User: Which surface of the Sphingobacterium energy transducer TonB does this antibody Fv cover?

Target: MNEVFPEPPYGTNGFKNWVVKNYKIPMEARKAKVNGKLIITFTVGADGKLSNFQIAKDIGYQTGETLISLVRKSSPWKPGYQNGSAVKCGYTFPLSFSNGEIKLDNDTKRQR

Starting Fv: VH: QITLKESGPTLVKPTQTLTLTCTVSGFSLTKFDVHWIRQPPGKALEWLGVIKKNGETDYNAAFMSRLTITKDNSKNQVVLTMNNMDPVDTATYYCARLSLLVDYLAYWGQGTLVTVSS VL: DIQMTQSPSSLSASVGDRVTITCKASQDIETLLAWYQQKPGKAPKLLIYDVFIRATGVPDRFSGSGYGTDFTFTISSLQPEDIATYFCQQKADDPYTFGQGTKLEIK

This is the structural model for those sequences.
Amino acid sequence: MNEVFPEPPYGTNGFKNWVVKNYKIPMEARKAKVNGKLIITFTVGADGKLSNFQIAKDIGYQTGETLISLVRKSSPWKPGYQNGSAVKCGYTFPLSFSNGEIKLDNDTKRQR
Amino acid sequence: QITLKESGPTLVKPTQTLTLTCTVSGFSLTKFDVHWIRQPPGKALEWLGVIKKNGETDYNAAFMSRLTITKDNSKNQVVLTMNNMDPVDTATYYCARLSLLVDYLAYWGQGTLVTVSS
Amino acid sequence: DIQMTQSPSSLSASVGDRVTITCKASQDIETLLAWYQQKPGKAPKLLIYDVFIRATGVPDRFSGSGYGTDFTFTISSLQPEDIATYFCQQKADDPYTFGQGTKLEIK
């Protein structure tokens, strides 16, 4: 295999479910009935450790910081591989909010 | 090292059939899809289609009546055939592969310019 | 098909300038968008994928933003080697479609 994408604990679907189950929506976001897509990015290192967290699309109310804190607890991941060697990879994770509640996104045609 | 290289004629007359070969190295056609994309001079890229690792194909509807993509896994070759060429089909033709690390087209051949002219 | 509309079609700027290029999708593509650089006579080079993430080896001056239908590509401080055509690509639906490109020149 020339390339293998990094994989979270419990696989991609298990990870999404773990986030939904464990994400504690900040009270002010719930009161404000926040809507929108929160997007964070981070690096999965060759050792599987997560680093370089960024809030790529913020919806405020500490929602991004809370998501980063939770996702950090999922370290380590299975790293990506190229030609048999572990390599660092970027990863994008969106989380949708509707009326101050989180929802899993539906799949698009081409997904990881 | 992953490489793709397009080869075939550079000049084709209107109504003739174009056949291009993409020769790949550094990966197996049994494990990766290969895409064909073209670029008319000075214009946007146009996705033509893909042959998947399992041999199934998916074509852009705009071209599917004239387009066939085949492959020979043991020869590391993917073949594009496009019938009834017209001067508007003049373009640089690329074969390309996704990088599974990023899931976008990241490995491209150098491209081959095909001119369709009387 | 999802239409990708880029603006401007061409742009002339000085070294050190901030450059902004936009791409608009005809329907919601979420974050399934990449930006490519293409120099004359060469194949496209992937710069940014999933709207936000720089490909390996791509300098920090290149960045992207957006979600849904409206996307922006930025070069924070233009360098001489950045002369190229830049275009977006969506992968939300078949066929893949590309913006028509923005030619970037140095004054």
């Amino acid at each position: 295999m020339n390339e293998v994408f990094p994989e979270p604990p419990y696989g991609t679907n298990g990870f999404k479910n773990w986030v939904v189950k464990n994400y504690k929506i900040p009270m002010e976001a719930r009161k404000a009935k926040v809507n929108g897509k929160l997007i964070i990015t981070f690096t999965v290192g060759a050792d599987g450790k997560l680093s370089n967290f960024q809030i790529a699309k913020d919806i405020g109310y500490q929602t991004g910081e809370t998501l980063i804190s939770l996702v950090r607890k999922s370290s380590p991941w299975k790293p990506g591989y190229q030609n048999g060697s572990a390599v660092k990879c970027g990863y994008t994770f969106p989380l949708s909010f509707s009326n101050g509640e989180i929802k899993l996104d539906n799949d698009t045609k081409r997904q990881r | 090292q992953i490489t793709l290289k397009e080869s075939g004629p550079t000049l084709v007359k209107p109504t003739q059939t174009l056949t291009l070969t993409c020769t790949v190295s550094g990966f197996s056609l049994t494990k990766f899809d290969v895409h064909w994309i073209r670029q008319p001079p000075g214009k946007a890229l146009e996705w033509l289609g893909v042959i998947k690792k399992n041999g199934e194909t998916d074509y852009n509807a705009a071209f599917m009546s004239r387009l066939t993509i085949t492959k020979d896994n043991s020869k590391n070759q993917v073949v594009l055939t496009m019938n009834n060429m017209d001067p508007v089909d003049t373009a640089t033709y690329y074969c390309a592969r996704l990088s599974l690390l990023v899931d976008y087209l990241a490995y491209w051949g150098q491209g081959t310019l095909v001119t369709v002219s009387s | 098909d999802i239409q990708m509309t880029q603006s401007p079609s061409s742009l002339s700027a000085s070294v050190g300038d901030r450059v902004t290029i936009t791409c608009k999708a005809s329907q919601d593509i979420e974050t399934l968008l990449a930006w490519y650089q293409q120099k004359p006579g060469k194949a496209p080079k992937l710069l940014i994928y999933d709207v936000f993430i720089r490909a390996t080896g791509v300098p920090d001056r290149f960045s992207g933003s957006g979600y849904g239908t409206d996307f922006t590509f930025t070069i924070s401080s233009l360098q001489p080697e950045d002369i190229a055509t830049y275009f977006c690509q969506q992968k939300a639906d078949d066929p893949y479609t590309f913006g028509q490109g923005t030619k970037l020149e140095i004054k």

Expert: The site spans target strands around I39 to T43, Q54 to K57 and C89 to T92, plus loops carrying E3, Q82 and K109 to R112. All structures and outcomes here are computed, with each mutation judged from a predicted interface rather than a measurement. Numbering is sequential along each chain, and antibody residues are marked heavy or light.

User: What does light E30K/D94Q do?

Expert: It ranks worse than the start, which remains the running best. Acidic side chains leave CDR-L1 and CDR-L3, but neither design has a reliable pose, so contacts cannot explain why.

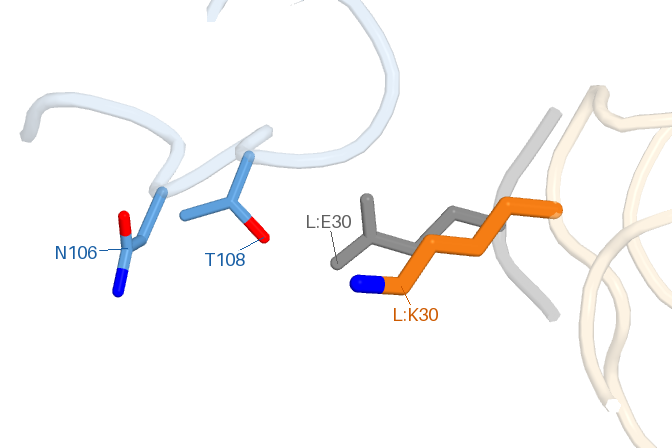
Light E30K with target N106 and T108, showing the old side chain in gray, the new in orange and target residues in blue. Dashes in these pictures mark polar contacts in a single prediction; the text goes by what most predictions agree on, which may be fewer bonds.

User: And heavy L100H/L101N?

Expert: This variant is predicted to bind more weakly and is dropped. Two CDR-H3 leucines turn polar, but the placement is again too uncertain to interpret.

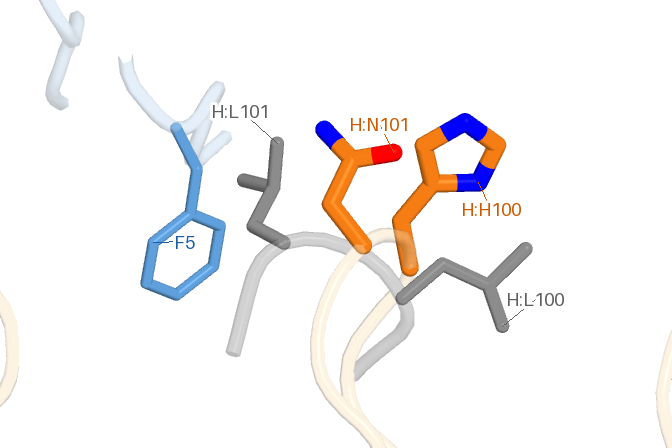
Heavy L100H/L101N with target F5, the old binder overlaid on the new pose.

User: What about light F52R?

Expert: It ranks far better and becomes the running best. The Fv now takes a defined pose, with this CDR-L2 arginine resting on target T41 and A56. A flexible, polar-tipped side chain may suit that partly polar surface better than a rigid ring.

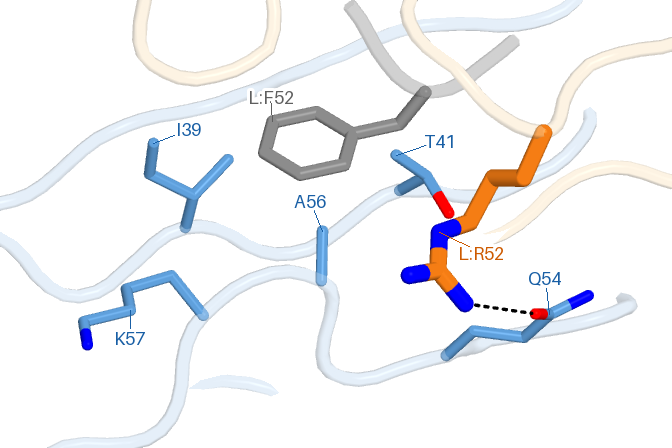
Light F52R with target I39, T41, Q54, A56 and K57.

User: How does heavy V102T/light T31V fare?

Expert: The pair is predicted to boost binding, and both mutations carry forward. Light 31 trades a hydrogen bond to target R110 for hydrophobic contact with target I39, while light E30 and L32 also let go of that arginine. Heavy 102 has no consistent contact either way. The new packing may help, but neither mutation is tested alone.

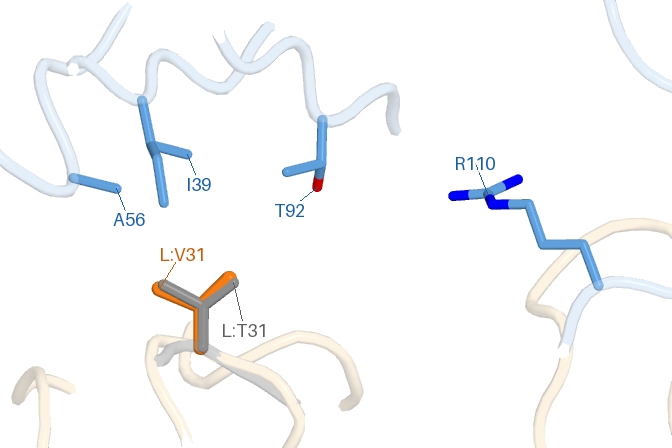
Light T31V with target I39, A56, T92 and R110.

User: And heavy L100V/light R52V?

Expert: It ranks about the same, so the running best stands. Heavy 100 keeps its packing and backbone hydrogen bond with target E3, a bond that needs no particular side chain. Light 52 still meets target T41, exchanging target A56 for Q54.

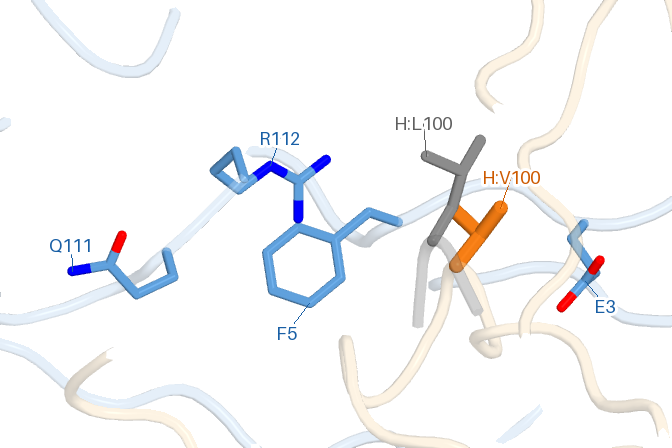
Heavy L100V with target E3, F5, Q111 and R112.

User: What does heavy Y107K do?

Expert: Predicted binding hardly changes, and tyrosine stays. Its hydrogen bonds to target E3 and Q82 give way to a salt bridge with that glutamate, plausibly an even trade.

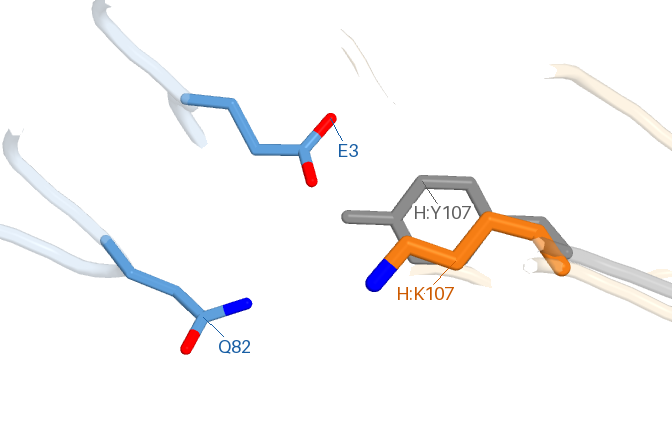
Heavy Y107K with target E3 and Q82.

User: What about heavy L101P?

Expert: This is expected to be a much weaker binder and is discarded. Leucine lies against target E3, Q82 and C89, whereas proline reaches only the glutamate. Heavy S99 also loses its hydrogen bond to target E3. Proline probably both underfills the space and constrains the CDR-H3 backbone.

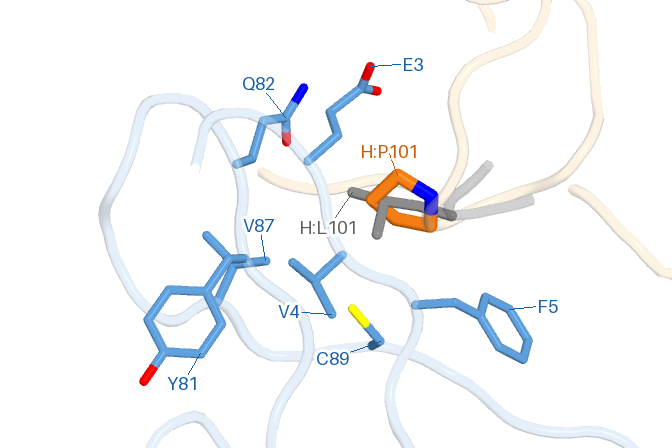
Heavy L101P with target E3, Q82, C89 and their neighbors.

User: And heavy D103Y/light T56D?

Expert: The variant ranks level with the running best and is not kept. Heavy 103 swaps hydrogen bonds to the backbone of target R110 and Q111 for packing against both and target F5. Light K91 gains hydrogen bonds nearby, perhaps compensating. Light 56 loses only glancing contacts.

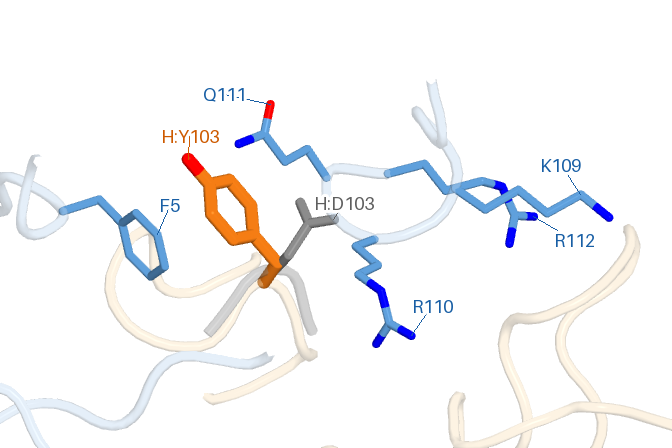
Heavy D103Y with target F5 and K109 to R112.

User: How does heavy S99H/L101H fare?

Expert: It is predicted to diminish binding sharply, so neither histidine stays. Heavy 99 loses its hydrogen bond to target E3, heavy 101 leaves target E3, Q82 and C89 for F5, and the pose moves. The polar rings may fit poorly here, though their effects cannot be separated.

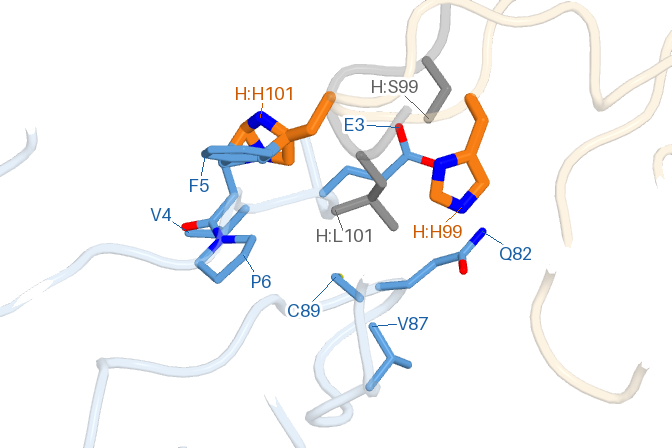
Heavy S99H/L101H with target E3, F5, Q82 and C89.

User: What does heavy D103K do?

Expert: The ranking is essentially unchanged, and aspartate remains. Lysine gives up the hydrogen bonds to the target backbone and only grazes target F5. The Fv shifts and light D94 forms a salt bridge with target R110, which may offset the loss.

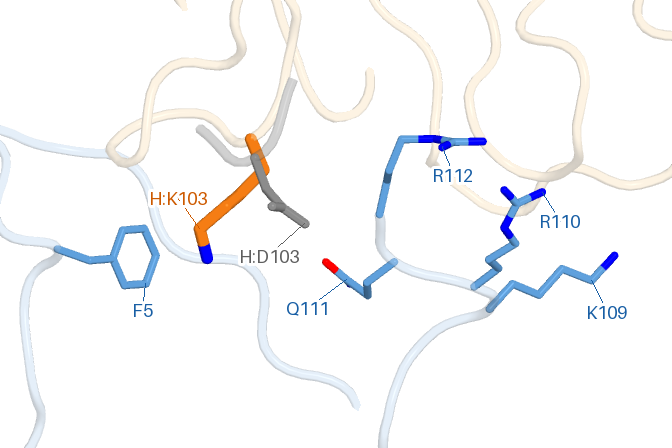
Heavy D103K with target F5 and K109 to R112.

User: And light R52H?

Expert: It is predicted to bind more weakly, so arginine stays. Where arginine sits against target T41 and A56, histidine merely brushes them and target Q54. Together with the starting phenylalanine, this suggests that rings suit the position poorly.

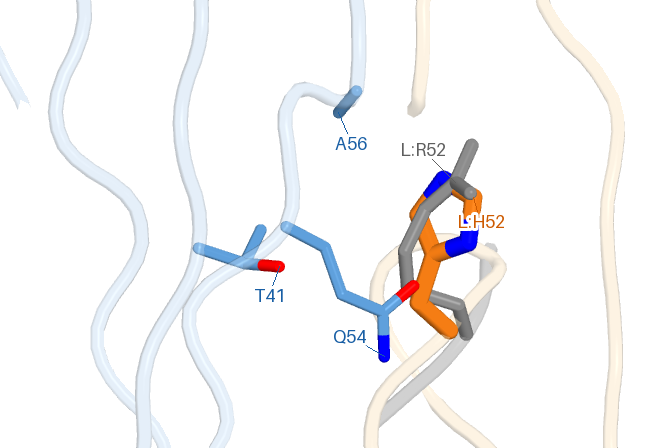
Light R52H with target T41, Q54 and A56.

User: What about light I53F?

Expert: This variant is predicted to bind more tightly and becomes the running best. Phenylalanine keeps isoleucine's contacts with target T41 and G90 and adds target F42, so its broad face probably covers these strands better. Nearby, light Y49 settles against target G90, and light E30 replaces light V31 on target I39.

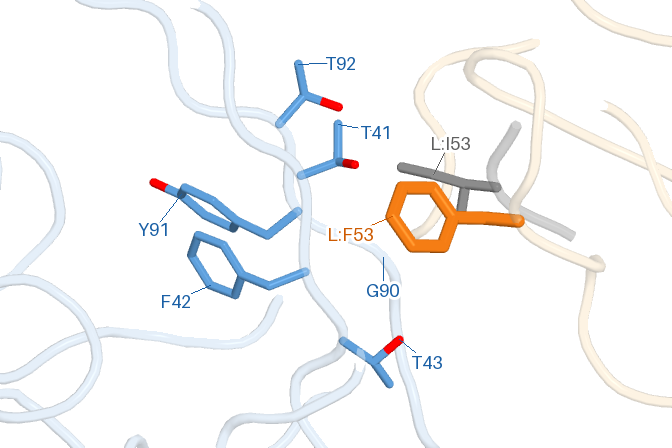
Light I53F with target T41 to T43 and G90 to T92.

User: How does light F53Y/A92W fare?

Expert: It ranks worse and is set aside. Tyrosine gains hydrogen bonds to the backbone of target F42 and Y91 but stops packing against target T41. Tryptophan engages target K109, which alanine scarcely reaches. Meanwhile, heavy L98 and D103 lose contacts around target R110 and Q111, and light E30 approaches the like-charged target D107. Those costs may outweigh the gains, with either mutation responsible.

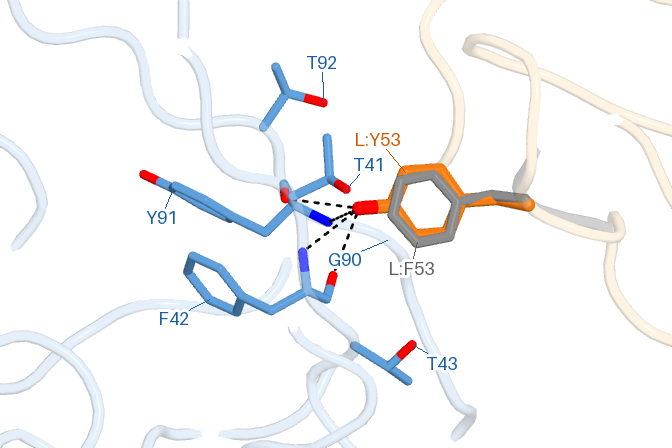
Light F53Y with target T41, F42, G90 and Y91.

User: And light D50N/F53R?

Expert: The pair is expected to make a far weaker binder and is dropped. Neutralizing light 50 removes a salt bridge to target R110 and a hydrogen bond to target T92, substituting a bond to the backbone of target R112. Light R53 adds hydrogen bonds but loses packing on target T41, and heavy chain contacts with target Q111 fall away. The lost charge pair is a plausible cause, but it is not isolated.

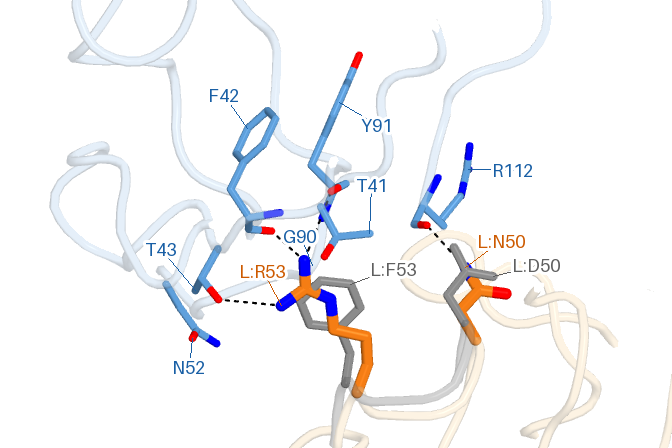
Light D50N/F53R with target T41 to T43, Y91 and R112.

User: What does light R52V do on its own?

Expert: It ranks about the same, leaving the running best in place. In that design, arginine hydrogen-bonds to target T41, N52 and Q54, while valine just skims the threonine. Those bonds apparently add little net benefit, perhaps because water can satisfy the same groups.

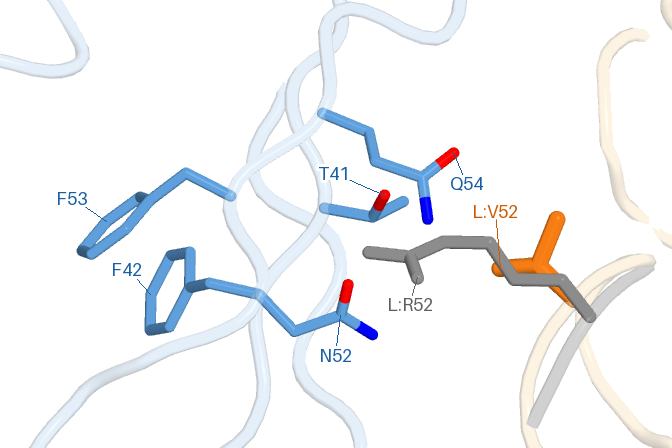
Light R52V with target T41, N52 and Q54.

User: What about light Y49W/F53R?

Expert: It ranks far worse and is not kept. Tryptophan still touches target G90 but loses the framework tyrosine's hydrogen bond to its backbone. Arginine bonds to target F42 and T43 while giving up packing on target T41 and G90. Both variants containing light R53 fare badly, which casts suspicion on it, although each carries another mutation.

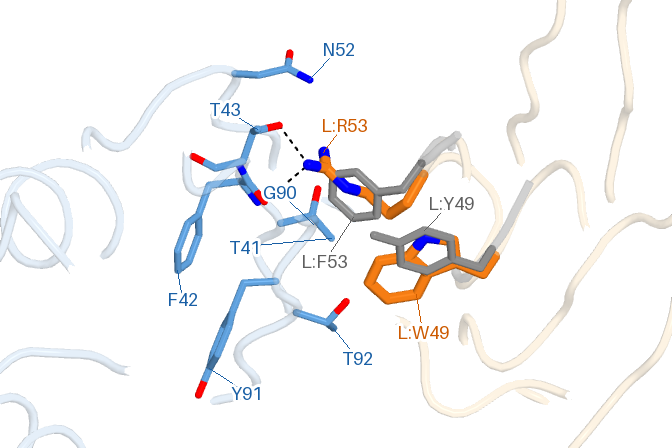
Light Y49W/F53R with target T41 to T43 and G90.

User: Which design ranks best overall?

Expert: The one with heavy V102T and light T31V/F52R/I53F, which ranks far better than the start and has a confidently predicted interface.

Final Fv: VH: QITLKESGPTLVKPTQTLTLTCTVSGFSLTKFDVHWIRQPPGKALEWLGVIKKNGETDYNAAFMSRLTITKDNSKNQVVLTMNNMDPVDTATYYCARLSLLTDYLAYWGQGTLVTVSS VL: DIQMTQSPSSLSASVGDRVTITCKASQDIEVLLAWYQQKPGKAPKLLIYDVRFRATGVPDRFSGSGYGTDFTFTISSLQPEDIATYFCQQKADDPYTFGQGTKLEIK

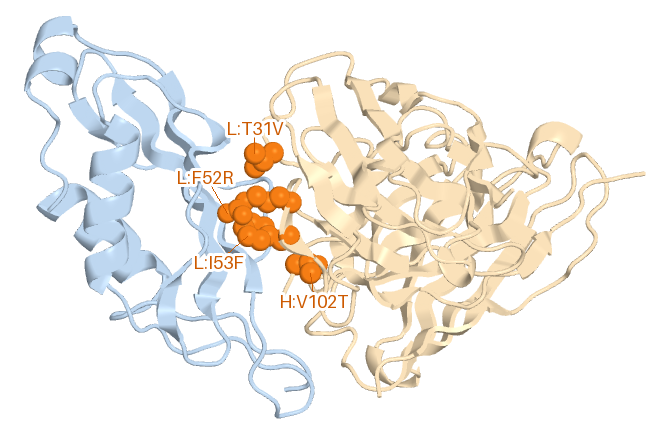
The final complex, with the target pale blue, the binder pale orange and side chains that differ from the start as orange spheres.

User: What does this target want from a binder?

Expert: On the strands, the predictions favor phenylalanine at light 53, over target T41, F42 and G90, and arginine or valine at light 52. They also support keeping light Y49 for its hydrogen bond and light D50 opposite target R110, though that evidence comes from paired mutations.

Around target E3 and Q82, they favor a hydrophobic leucine at heavy 101, probably with a small hydrogen-bonding residue at heavy 99. Heavy 100 tolerates valine, heavy 103 tyrosine or lysine, and heavy 107 lysine.

They disfavor proline at heavy 101 and rings at light 52 and, less certainly, polar replacements at heavy 101 or light 53. Extra hydrogen bonds alone do not reliably improve predicted binding.